The target is a DUF3558 domain-containing protein from Actinomycetota, and the sequence used here may be a single domain of it. The binding site runs from strands around residues 90 to 94, through a loop at Asp110 and Gly111, across helices bearing Tyr114, Arg119 and Phe131, and on past Asp134 to Val137.

Target sequence: MAGKRRIGAVLLALAACSSPGVPPSPWPADAVRDLLESDPAARTALLGTTGGPVYCGVDVLGGSADGRYAYVWADCGTFVRRDGVVEPGTGVSAPVRIDTTERTVELPGDGAAYAVGVRRLFPPELVDRLFQQDVTVDRTQAELLDRAVADLGGG

Starting binder, a helical miniprotein of 92 residues: MNWINAYLWKVLNKLGLSEEEKEELADEVMEALEEAAEEDEDAEKIKRGQLSLEELRKLVKKVKEGEVDPIVKKVVEELEEEVEKRMREIEQ

Here is the predicted structure of the unmutated complex.
């Protein structure tokens, strides 16, 4: 019986349908959002502020092969109630790397520092996407305002 | 203004410039946009980090009307075109 020759063909077809070159994120979007909204160091890194509730929308882009990093696009903001109206305060919309082991957050700078930061923080497969991909800033901000109105306007 | 950086670098990457030239131009464009915004309502929204696509269009018009390097004007015009293309896609 010569049974040593027909191995390894079992699962290959489905692997070809996977998103090439970008492993899945170790955390779902909700877990990243919870960190960004609640952790003081993350909030400072994103917004530079320590006051008021923070609301974030998170689109997961992928993760590192070793499962350490999550790569997302984050839209975050603060909101204030003034004269019965909830208004936006400080905000950010940026690609973000989360170190899920250290629970720290990094994002690129502005101008020249943006490209340097994108190349440093993200794997090559995402870098090209981040330079070419359109982002949905205005839609996400409306969703954040709706959340803030529900929380602050229900007063 | 991090979402603006994504569109800015999409434009810069089309220009056939060295990485150093793109980095210098990126800083010049961001400075021009910030300077254009410093004296009106849009300056407050930029400082808060929440700039709409329509507000960017207004800033680009101010930069184009000012005294800036011709290549800076070209970049902000192409940035405006990328933003307006995105706005039309959202409305579809």
């Amino acid at each position: 019986m010569a049974g040593k020759r027909r191995i390894g063909a079992v699962l290959l077809a489905l692997a070809a349908c996977s998103s090439p070159g970008v492993p899945p994120s170790p955390w779902p979007a909700d877990a990243v959002r919870d960190l960004l909204e609640s952790d003081p160091a993350a909030r400072t890194a994103l917004l530079g502020t320590t006051g008021g509730p923070v609301y974030c929308g998170v689109d997961v882009l992928g993760g590192s092969a070793d499962g350490r990093y999550a790569y997302v696009w984050a839209d975050c903001g603060t909101f204030v109630r003034r004269d019965g109206v909830v208004e936006p305060g400080t905000g950010v919309s940026a690609p973000v790397r989360i170190d899920t082991t250290e629970r720290t957050v990094e994002l690129p700078g502005d101008g020249a520092a943006y490209a340097v930061g994108v190349r440093r923080l993200f794997p090559p497969e995402l870098v090209d996407r981040l330079f070419q991909q359109d982002v949905t800033v205005d839609r996400t901000q409306a969703e954040l305002l709706d959340r803030a109105v529900a929380d602050l306007g229900g007063g | 203004m991090n979402w603006i950086n994504a569109y800015l670098w999409k434009v810069l990457n089309k220009l056939g410039l060295s990485e150093e030239e793109k980095e210098e131009l990126a800083d010049e464009v961001m400075e021009a946009l910030e300077e254009a915004a410093e004296e009106d309502e849009d300056a407050e929204k930029i400082k808060r980090g929440q700039l709409s696509l329509e507000e960017l269009r207004k800033l680009v018009k101010k930069v184009k009307e000012g005294e800036v390097d011709p290549i800076v004007k070209k970049v902000v015009e192409e940035l405006e075109e990328e933003v307006e293309k995105r706005m039309r896609e959202i409305e579809q």

All structures and binding effects here come from a computer model, and none is measured. Each design mutates the baseline, the best binder so far. Mutations are always in the binder, and target residues are marked as such.

## Design 1: positions 9 and 43

Problem: Trp9, in helix 1, hydrogen bonds to the backbone of target Gly111 and rests against target Tyr114, Ala115 and Phe131. Ala43, in helix 3, has no lasting contact. If we make Trp9Tyr+Ala43Arg, do we lose predicted affinity?

Solution: Yes, it falls sharply, and the model finds no reliable bound arrangement. Tyrosine probably cannot reproduce tryptophan's fit and hydrogen bond, though Ala43Arg may contribute.

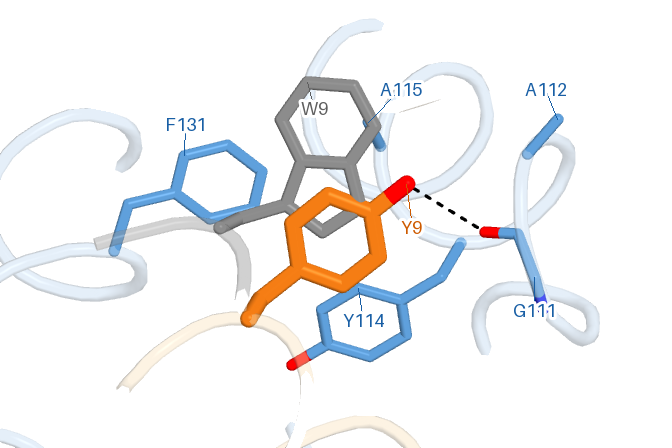
Trp9Tyr beside target Gly111, Tyr114, Ala115 and Phe131, with the old side chain gray, the new one orange and target residues blue. These views use one predicted model apiece and draw its polar contacts as dashes; the discussion ignores those that don't recur across predictions.

## Design 2: positions 9 and 23

Problem: Trp9 is again in play, along with Glu23, which lies against target Ala112 from helix 2. Is Trp9Ser+Glu23Lys a gain or a loss for predicted binding?

Solution: Seemingly a heavy loss, with no dependable docking. Serine would leave the aromatic patch uncovered, and lysine may be repelled by target Arg119.

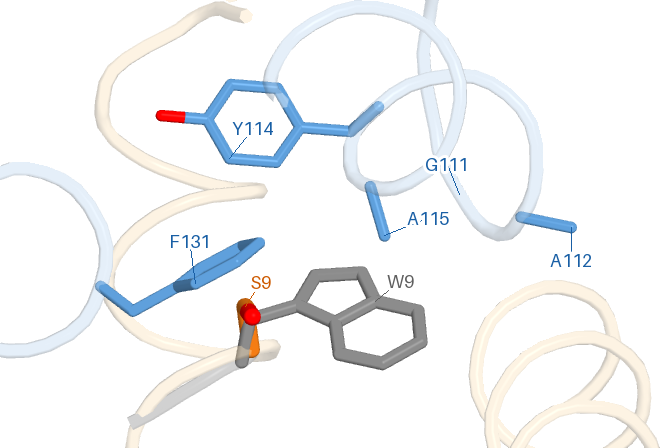
Trp9Ser near target Gly111, Tyr114, Ala115 and Phe131.

## Design 3: positions 2 and 10

Problem: In helix 1, Asn2 grazes target Val92, Ser93 and Asp110, while Lys10 forms a salt bridge with target Asp134. True or false: Asn2Glu+Lys10Ile strengthens predicted binding.

Solution: False; it gets weaker. The binder shifts, Glu2 only brushes target Val92 and Ser93, and Ile10 finds no partner. Glu23 gains a salt bridge to target Arg119, but that apparently cannot offset removing a positive charge and adding a negative one near target aspartates.

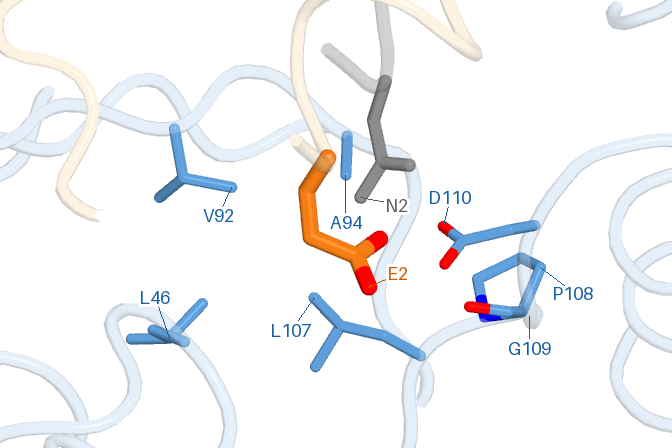
Asn2Glu near target Val92 and Asp110.

## Design 4: position 16

Problem: Gly16 sits in the loop after helix 1, without steady target contact. Following Gly16Asp, how does modelled binding compare with the baseline?

Solution: It is better, and the mutation is carried forward. Asp16 makes no contact either, but binder Arg86 now packs against target Asp138 and forms a salt bridge with it. The effect appears indirect, and the contacts do not reveal how it arises.

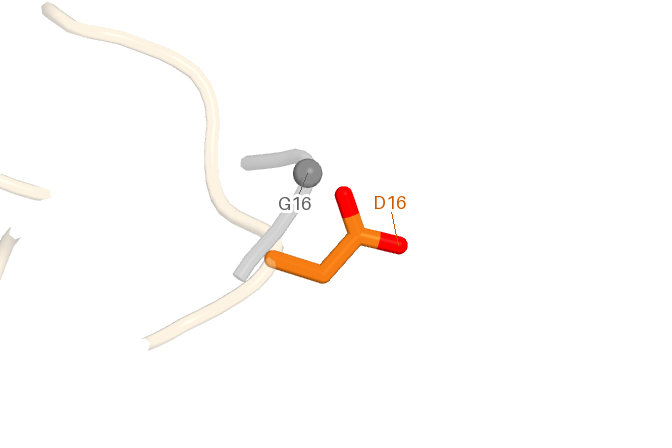
Gly16Asp, with no target residue close enough to draw.

## Design 5: positions 5, 19 and 86

Problem: Asn5, in helix 1, hydrogen bonds to target Asp110 and the Gly111 backbone, and touches target Tyr114. Glu19, in helix 2, pairs with target Arg119, and Arg86, in helix 5, with target Asp138. Does Asn5Arg+Glu19Arg+Arg86Met cost us predicted affinity?

Solution: Yes, a great deal, and no convincing complex forms. Arginine may be too long for Asn5's niche, Arg19 would face a like charge, and methionine cannot form a salt bridge. Any of these could be responsible.

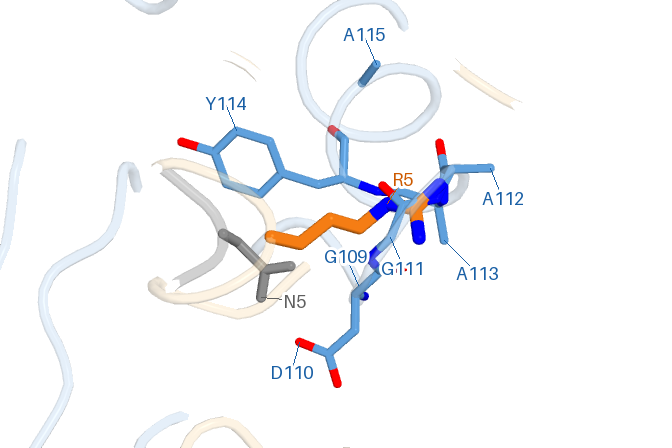
Asn5Arg beside target Asp110, Gly111 and Tyr114.

## Design 6: positions 7 and 47

Problem: Neither Tyr7 in helix 1 nor Lys47 in helix 3 holds a steady contact. Would you call Tyr7Ile+Lys47Val a gain or a loss for computed binding?

Solution: Seemingly neither, so the baseline stays. The new side chains also go without partners. As the binder shifts, Trp3 packs against target Val135 and Val137 and Lys10 pairs with target Asp134, while Arg86 leaves target Asp138. These changes may cancel out.

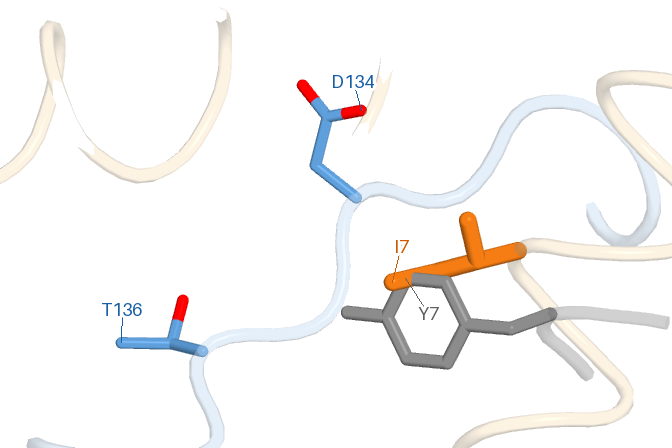
Tyr7Ile near target Asp134 and Thr136.

## Design 7: positions 6, 46 and 90

Problem: Ala6, in helix 1, touches target Trp73, and Ile90, in helix 5, touches target Asp138. Ile46, in helix 3, has no regular partner. True or false: Ala6Glu+Ile46Val+Ile90Val improves predicted binding.

Solution: False; it weakens. Glu6 keeps the contact with target Trp73 and hydrogen bonds to target Ser93, but brings negative charge close to target Asp134. Val90 now meets target Gln141, and Arg86 loses its salt bridge. Repulsion and that loss plausibly outweigh the gains, which include Lys10 pairing with target Asp134.

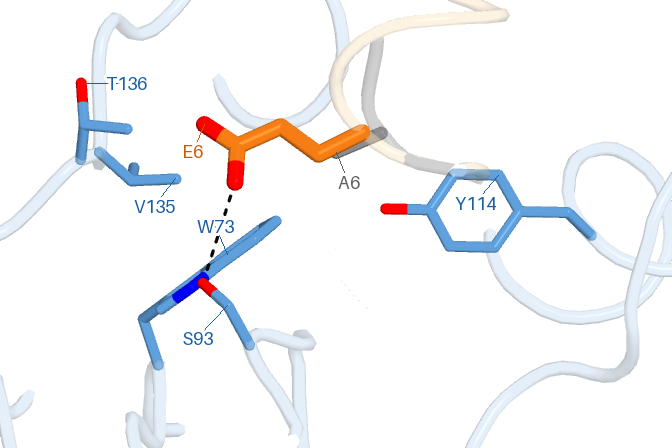
Ala6Glu near target Trp73, Ser93 and Tyr114.

## Design 8: position 10

Problem: In the current baseline, Lys10 merely brushes target Phe131. After Lys10Glu, how does predicted binding compare?

Solution: It is far worse, and the model cannot place the binder with confidence. So light a contact does not explain this, but charge might. Lys10 pairs with target Asp134 in several other models, and glutamate would turn that attraction into repulsion.

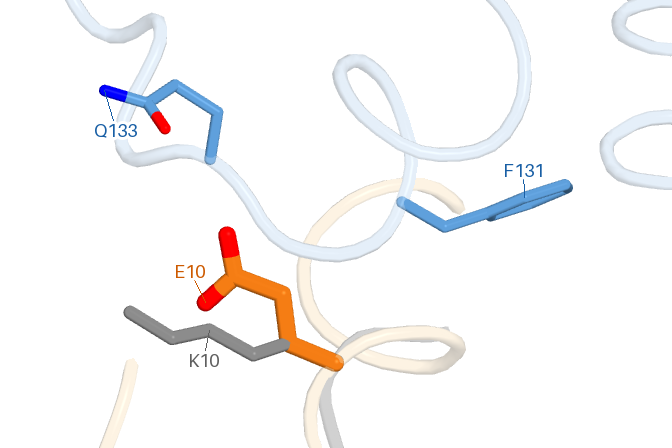
Lys10Glu near target Phe131 and Gln133.

## Design 9: positions 13 and 90

Problem: Asn13, in helix 1, just reaches target Phe131, and Ile90 leans on target Asp138. If we make Asn13Tyr+Ile90Leu, does predicted affinity drop?

Solution: No, it rises, and both mutations join the baseline. In a shifted arrangement, Tyr13 hydrogen bonds to target Asp128 and packs against it and target Phe131 and Gln132. Leu90 keeps the existing contact. Tyrosine's reach and hydroxyl offer a likely explanation, although neither mutation is tested alone.

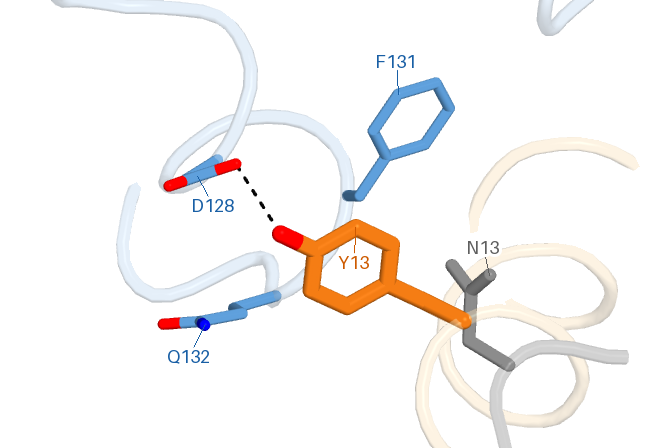
Asn13Tyr beside target Asp128, Phe131 and Gln132.

## Design 10: position 9

Problem: Trp9 still combines aromatic packing with its hydrogen bond to target Gly111. Is Trp9Phe a gain or a loss for modelled binding?

Solution: Seemingly a loss. Phe9 covers target Gly111, Tyr114, Ala115 and Phe131, but has no ring NH to donate a hydrogen bond. Tyr13 also loses hold of target Asp128 and Gln132. This single mutation suggests that tryptophan's polar atom and larger ring help seat helix 1.

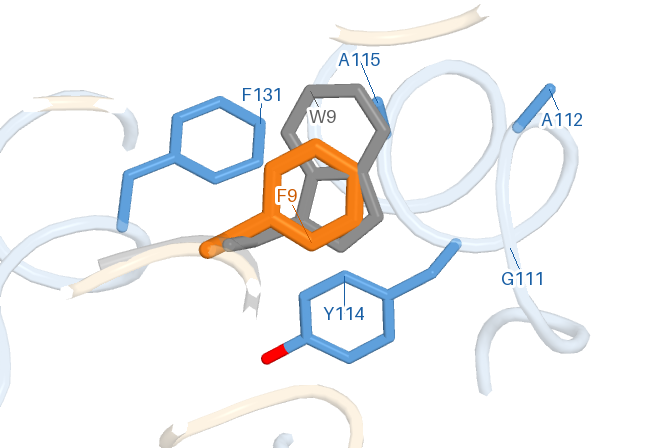
Trp9Phe against target Gly111, Tyr114, Ala115 and Phe131.

## Design 11: positions 5 and 23

Problem: Asn5 hydrogen bonds to target Asp110 and Gly111, and Glu23 rests on target Ala112. True or false: Asn5Val+Glu23Trp tightens predicted binding.

Solution: False; it is much weaker, with no trustworthy docked structure. Valine's side chain cannot make those hydrogen bonds, and tryptophan may crowd target Ala112. The two effects cannot be separated.

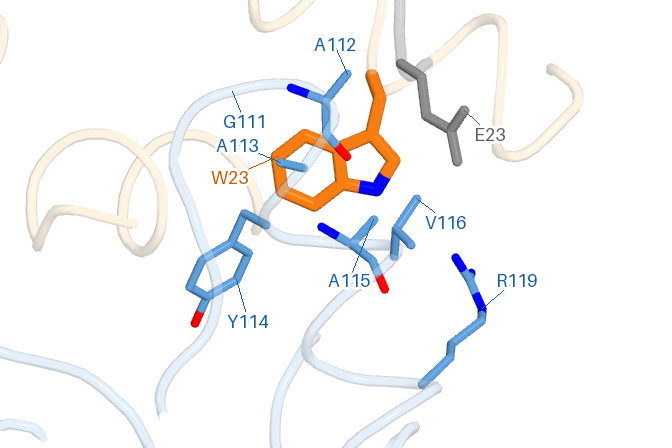
Glu23Trp near target Ala112, Val116 and Arg119.

## Design 12: positions 46, 74 and 86

Problem: Ile46 in helix 3 and Lys74 in helix 5 lack steady contacts, while Arg86 pairs with target Asp138. Following Ile46Leu+Lys74Glu+Arg86Lys, how does the binder compare?

Solution: It is predicted to bind better and becomes the baseline. Lys86 forms a salt bridge with target Asp75 and touches target Gln141, although binder Glu89 also nears that aspartate. Leu46 and Glu74 make no contacts. The new pairing may help, but so might changes within the binder.

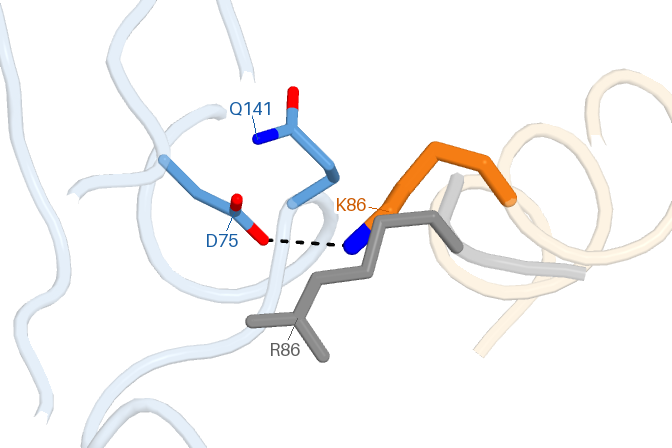
Arg86Lys beside target Asp75 and Gln141.

## Design 13: position 54

Problem: Glu54, in helix 4, has no consistent contact with the target. If we make Glu54Arg, do we lose predicted affinity?

Solution: Yes, it falls. Arg54 finds no partner, yet the binder moves. Trp3 trades target Gly91 and Val92 for Val137, Tyr7 engages target Val135, and Ala6 loses a backbone hydrogen bond to target Gln133. The contacts do not show why this exchange is unfavorable.

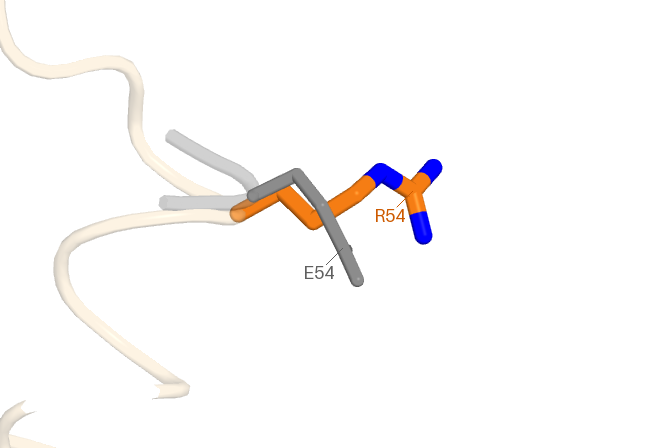
Glu54Arg, with no target residue within drawing range.

## Design 14: positions 51, 54 and 55

Problem: Leu51, in the loop before helix 4, skims target Gly89, Thr90 and Gly91. Glu54 and Glu55 have no steady partners. Is Leu51Met+Glu54Arg+Glu55Leu a gain or a loss for predicted binding?

Solution: Seemingly a gain, and all three are kept. Met51 nestles against target Gly91, Val92, Val137 and Gln141, and its backbone hydrogen bonds to that glutamine. Arg54 and Leu55 make no contacts, while helix 1 rearranges as in Design 13. Since Glu54Arg alone is unfavorable, the gain probably needs one or both of its companions. Flexible methionine filling a partly hydrophobic patch is the visible candidate.

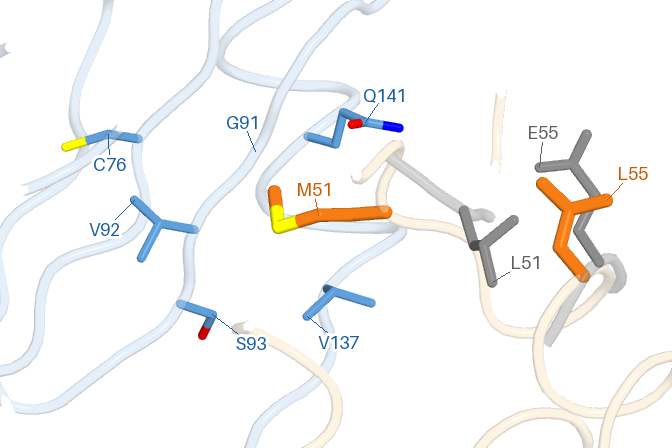
Leu51Met and Glu55Leu, shown with target Gly91, Val92, Val137 and Gln141.

## Design 15: positions 7 and 23

Problem: Tyr7 now packs against target Val135 and Val137 and hydrogen bonds to their backbones. Glu23 still touches target Ala112. True or false: Tyr7Trp+Glu23Ile strengthens computed binding.

Solution: False; it gets much weaker. Ile23 keeps its contact, but Trp7 only grazes the valines. The tyrosine hydroxyl, dispensable in Design 6, seems to matter in this arrangement, though losing Glu23's charge could also count.

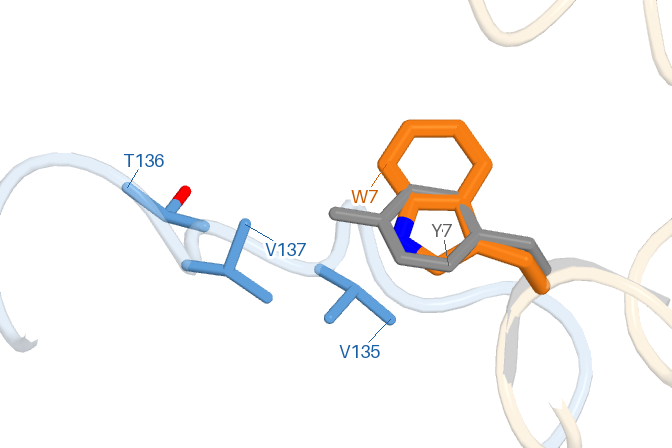
Tyr7Trp beside target Val135, Thr136 and Val137.

## Design 16: positions 5, 9 and 53

Problem: Asn5 and Trp9 grip the target between Asp110 and Phe131. Leu53, in helix 4, packs against target Val137 and Asp138, with a backbone hydrogen bond to the latter. How does Asn5Met+Trp9Met+Leu53His compare with the baseline?

Solution: It is predicted to bind far worse, and its placement is uncertain. Methionine cannot replace either side chain's hydrogen bonds, and polar histidine may suit target Val137 poorly.

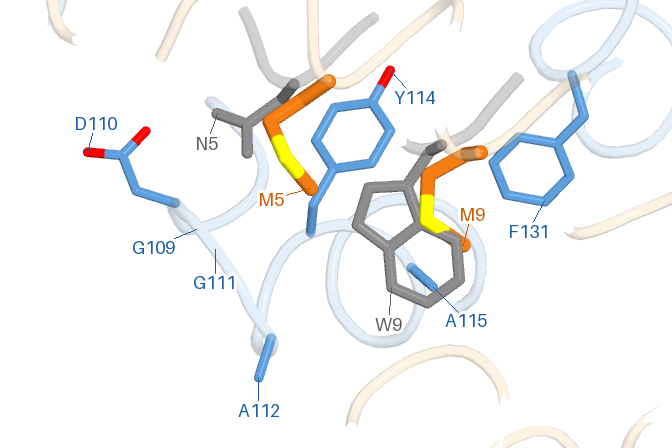
Trp9Met and Asn5Met near target Asp110, Gly111, Tyr114 and Phe131.

## Design 17: positions 5, 9 and 13

Problem: Along helix 1, Asn5 hydrogen bonds to target Asp110 and Gly111, Trp9 to target Gly111, and Tyr13 to target Asp128. If we make Asn5Ser+Trp9Tyr+Tyr13Ser, do we lose predicted affinity?

Solution: Yes, by a wide margin. Ser5 still bonds to target Gly111 but misses Asp110. Tyr9 packs without the hydrogen bond, Ser13 scarcely reaches target Phe131, and Tyr7 lets go of target Val137. New backbone bonds from Met1 and Asn2 to target Asp110 apparently cannot compensate for the smaller side chains.

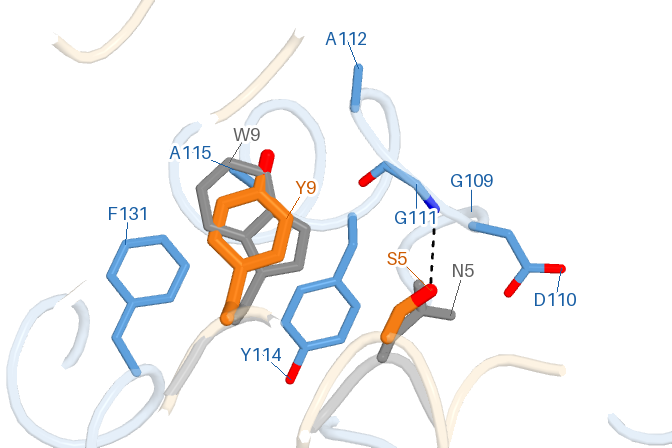
Trp9Tyr and Asn5Ser near target Asp110, Gly111, Tyr114 and Phe131.

## What the predictions favor

The best binder is Design 14, which is predicted to bind far better than the start and has a confidently modelled interface. It carries Asn13Tyr+Gly16Asp+Ile46Leu+Leu51Met+Glu54Arg+Glu55Leu+Lys74Glu+Arg86Lys+Ile90Leu.

Final sequence: MNWINAYLWKVLYKLDLSEEEKEELADEVMEALEEAAEEDEDAEKLKRGQMSLRLLRKLVKKVKEGEVDPIVKEVVEELEEEVEKKMRELEQ

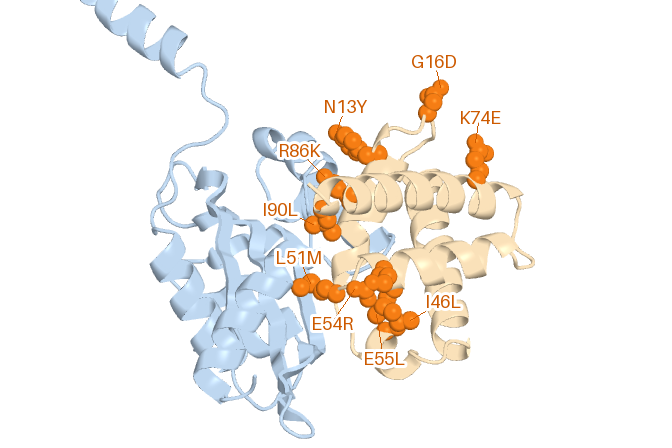
The final complex, with the target pale blue, the binder pale orange and side chains that differ from the start as orange spheres.

The predictions favor a first helix whose side chains both pack and hydrogen bond. Trp9 has the clearest support, covering target Tyr114, Ala115 and Phe131 while bonding to the Gly111 backbone. Asn5 at target Asp110, Tyr7 at target Val135 and Val137, and Tyr13 at target Asp128 follow the same pattern, though their evidence comes from combined mutations.

Around this core, the models favor hydrophobic Met51 and Leu53 against target Val137, Glu19 opposite target Arg119, and Glu23 beside target Ala112. Positive charge appears to suit positions 10 and 86, near the target's aspartates. Lys86's partner varies and is target Asp134 in the final model.

The predictions argue against replacing Trp9, stripping hydrogen bonding groups from helix 1, and placing glutamate at position 10 or, less certainly, position 6. They also favor checking the whole interface after any mutation, since residues that never touch the target can change how the binder sits.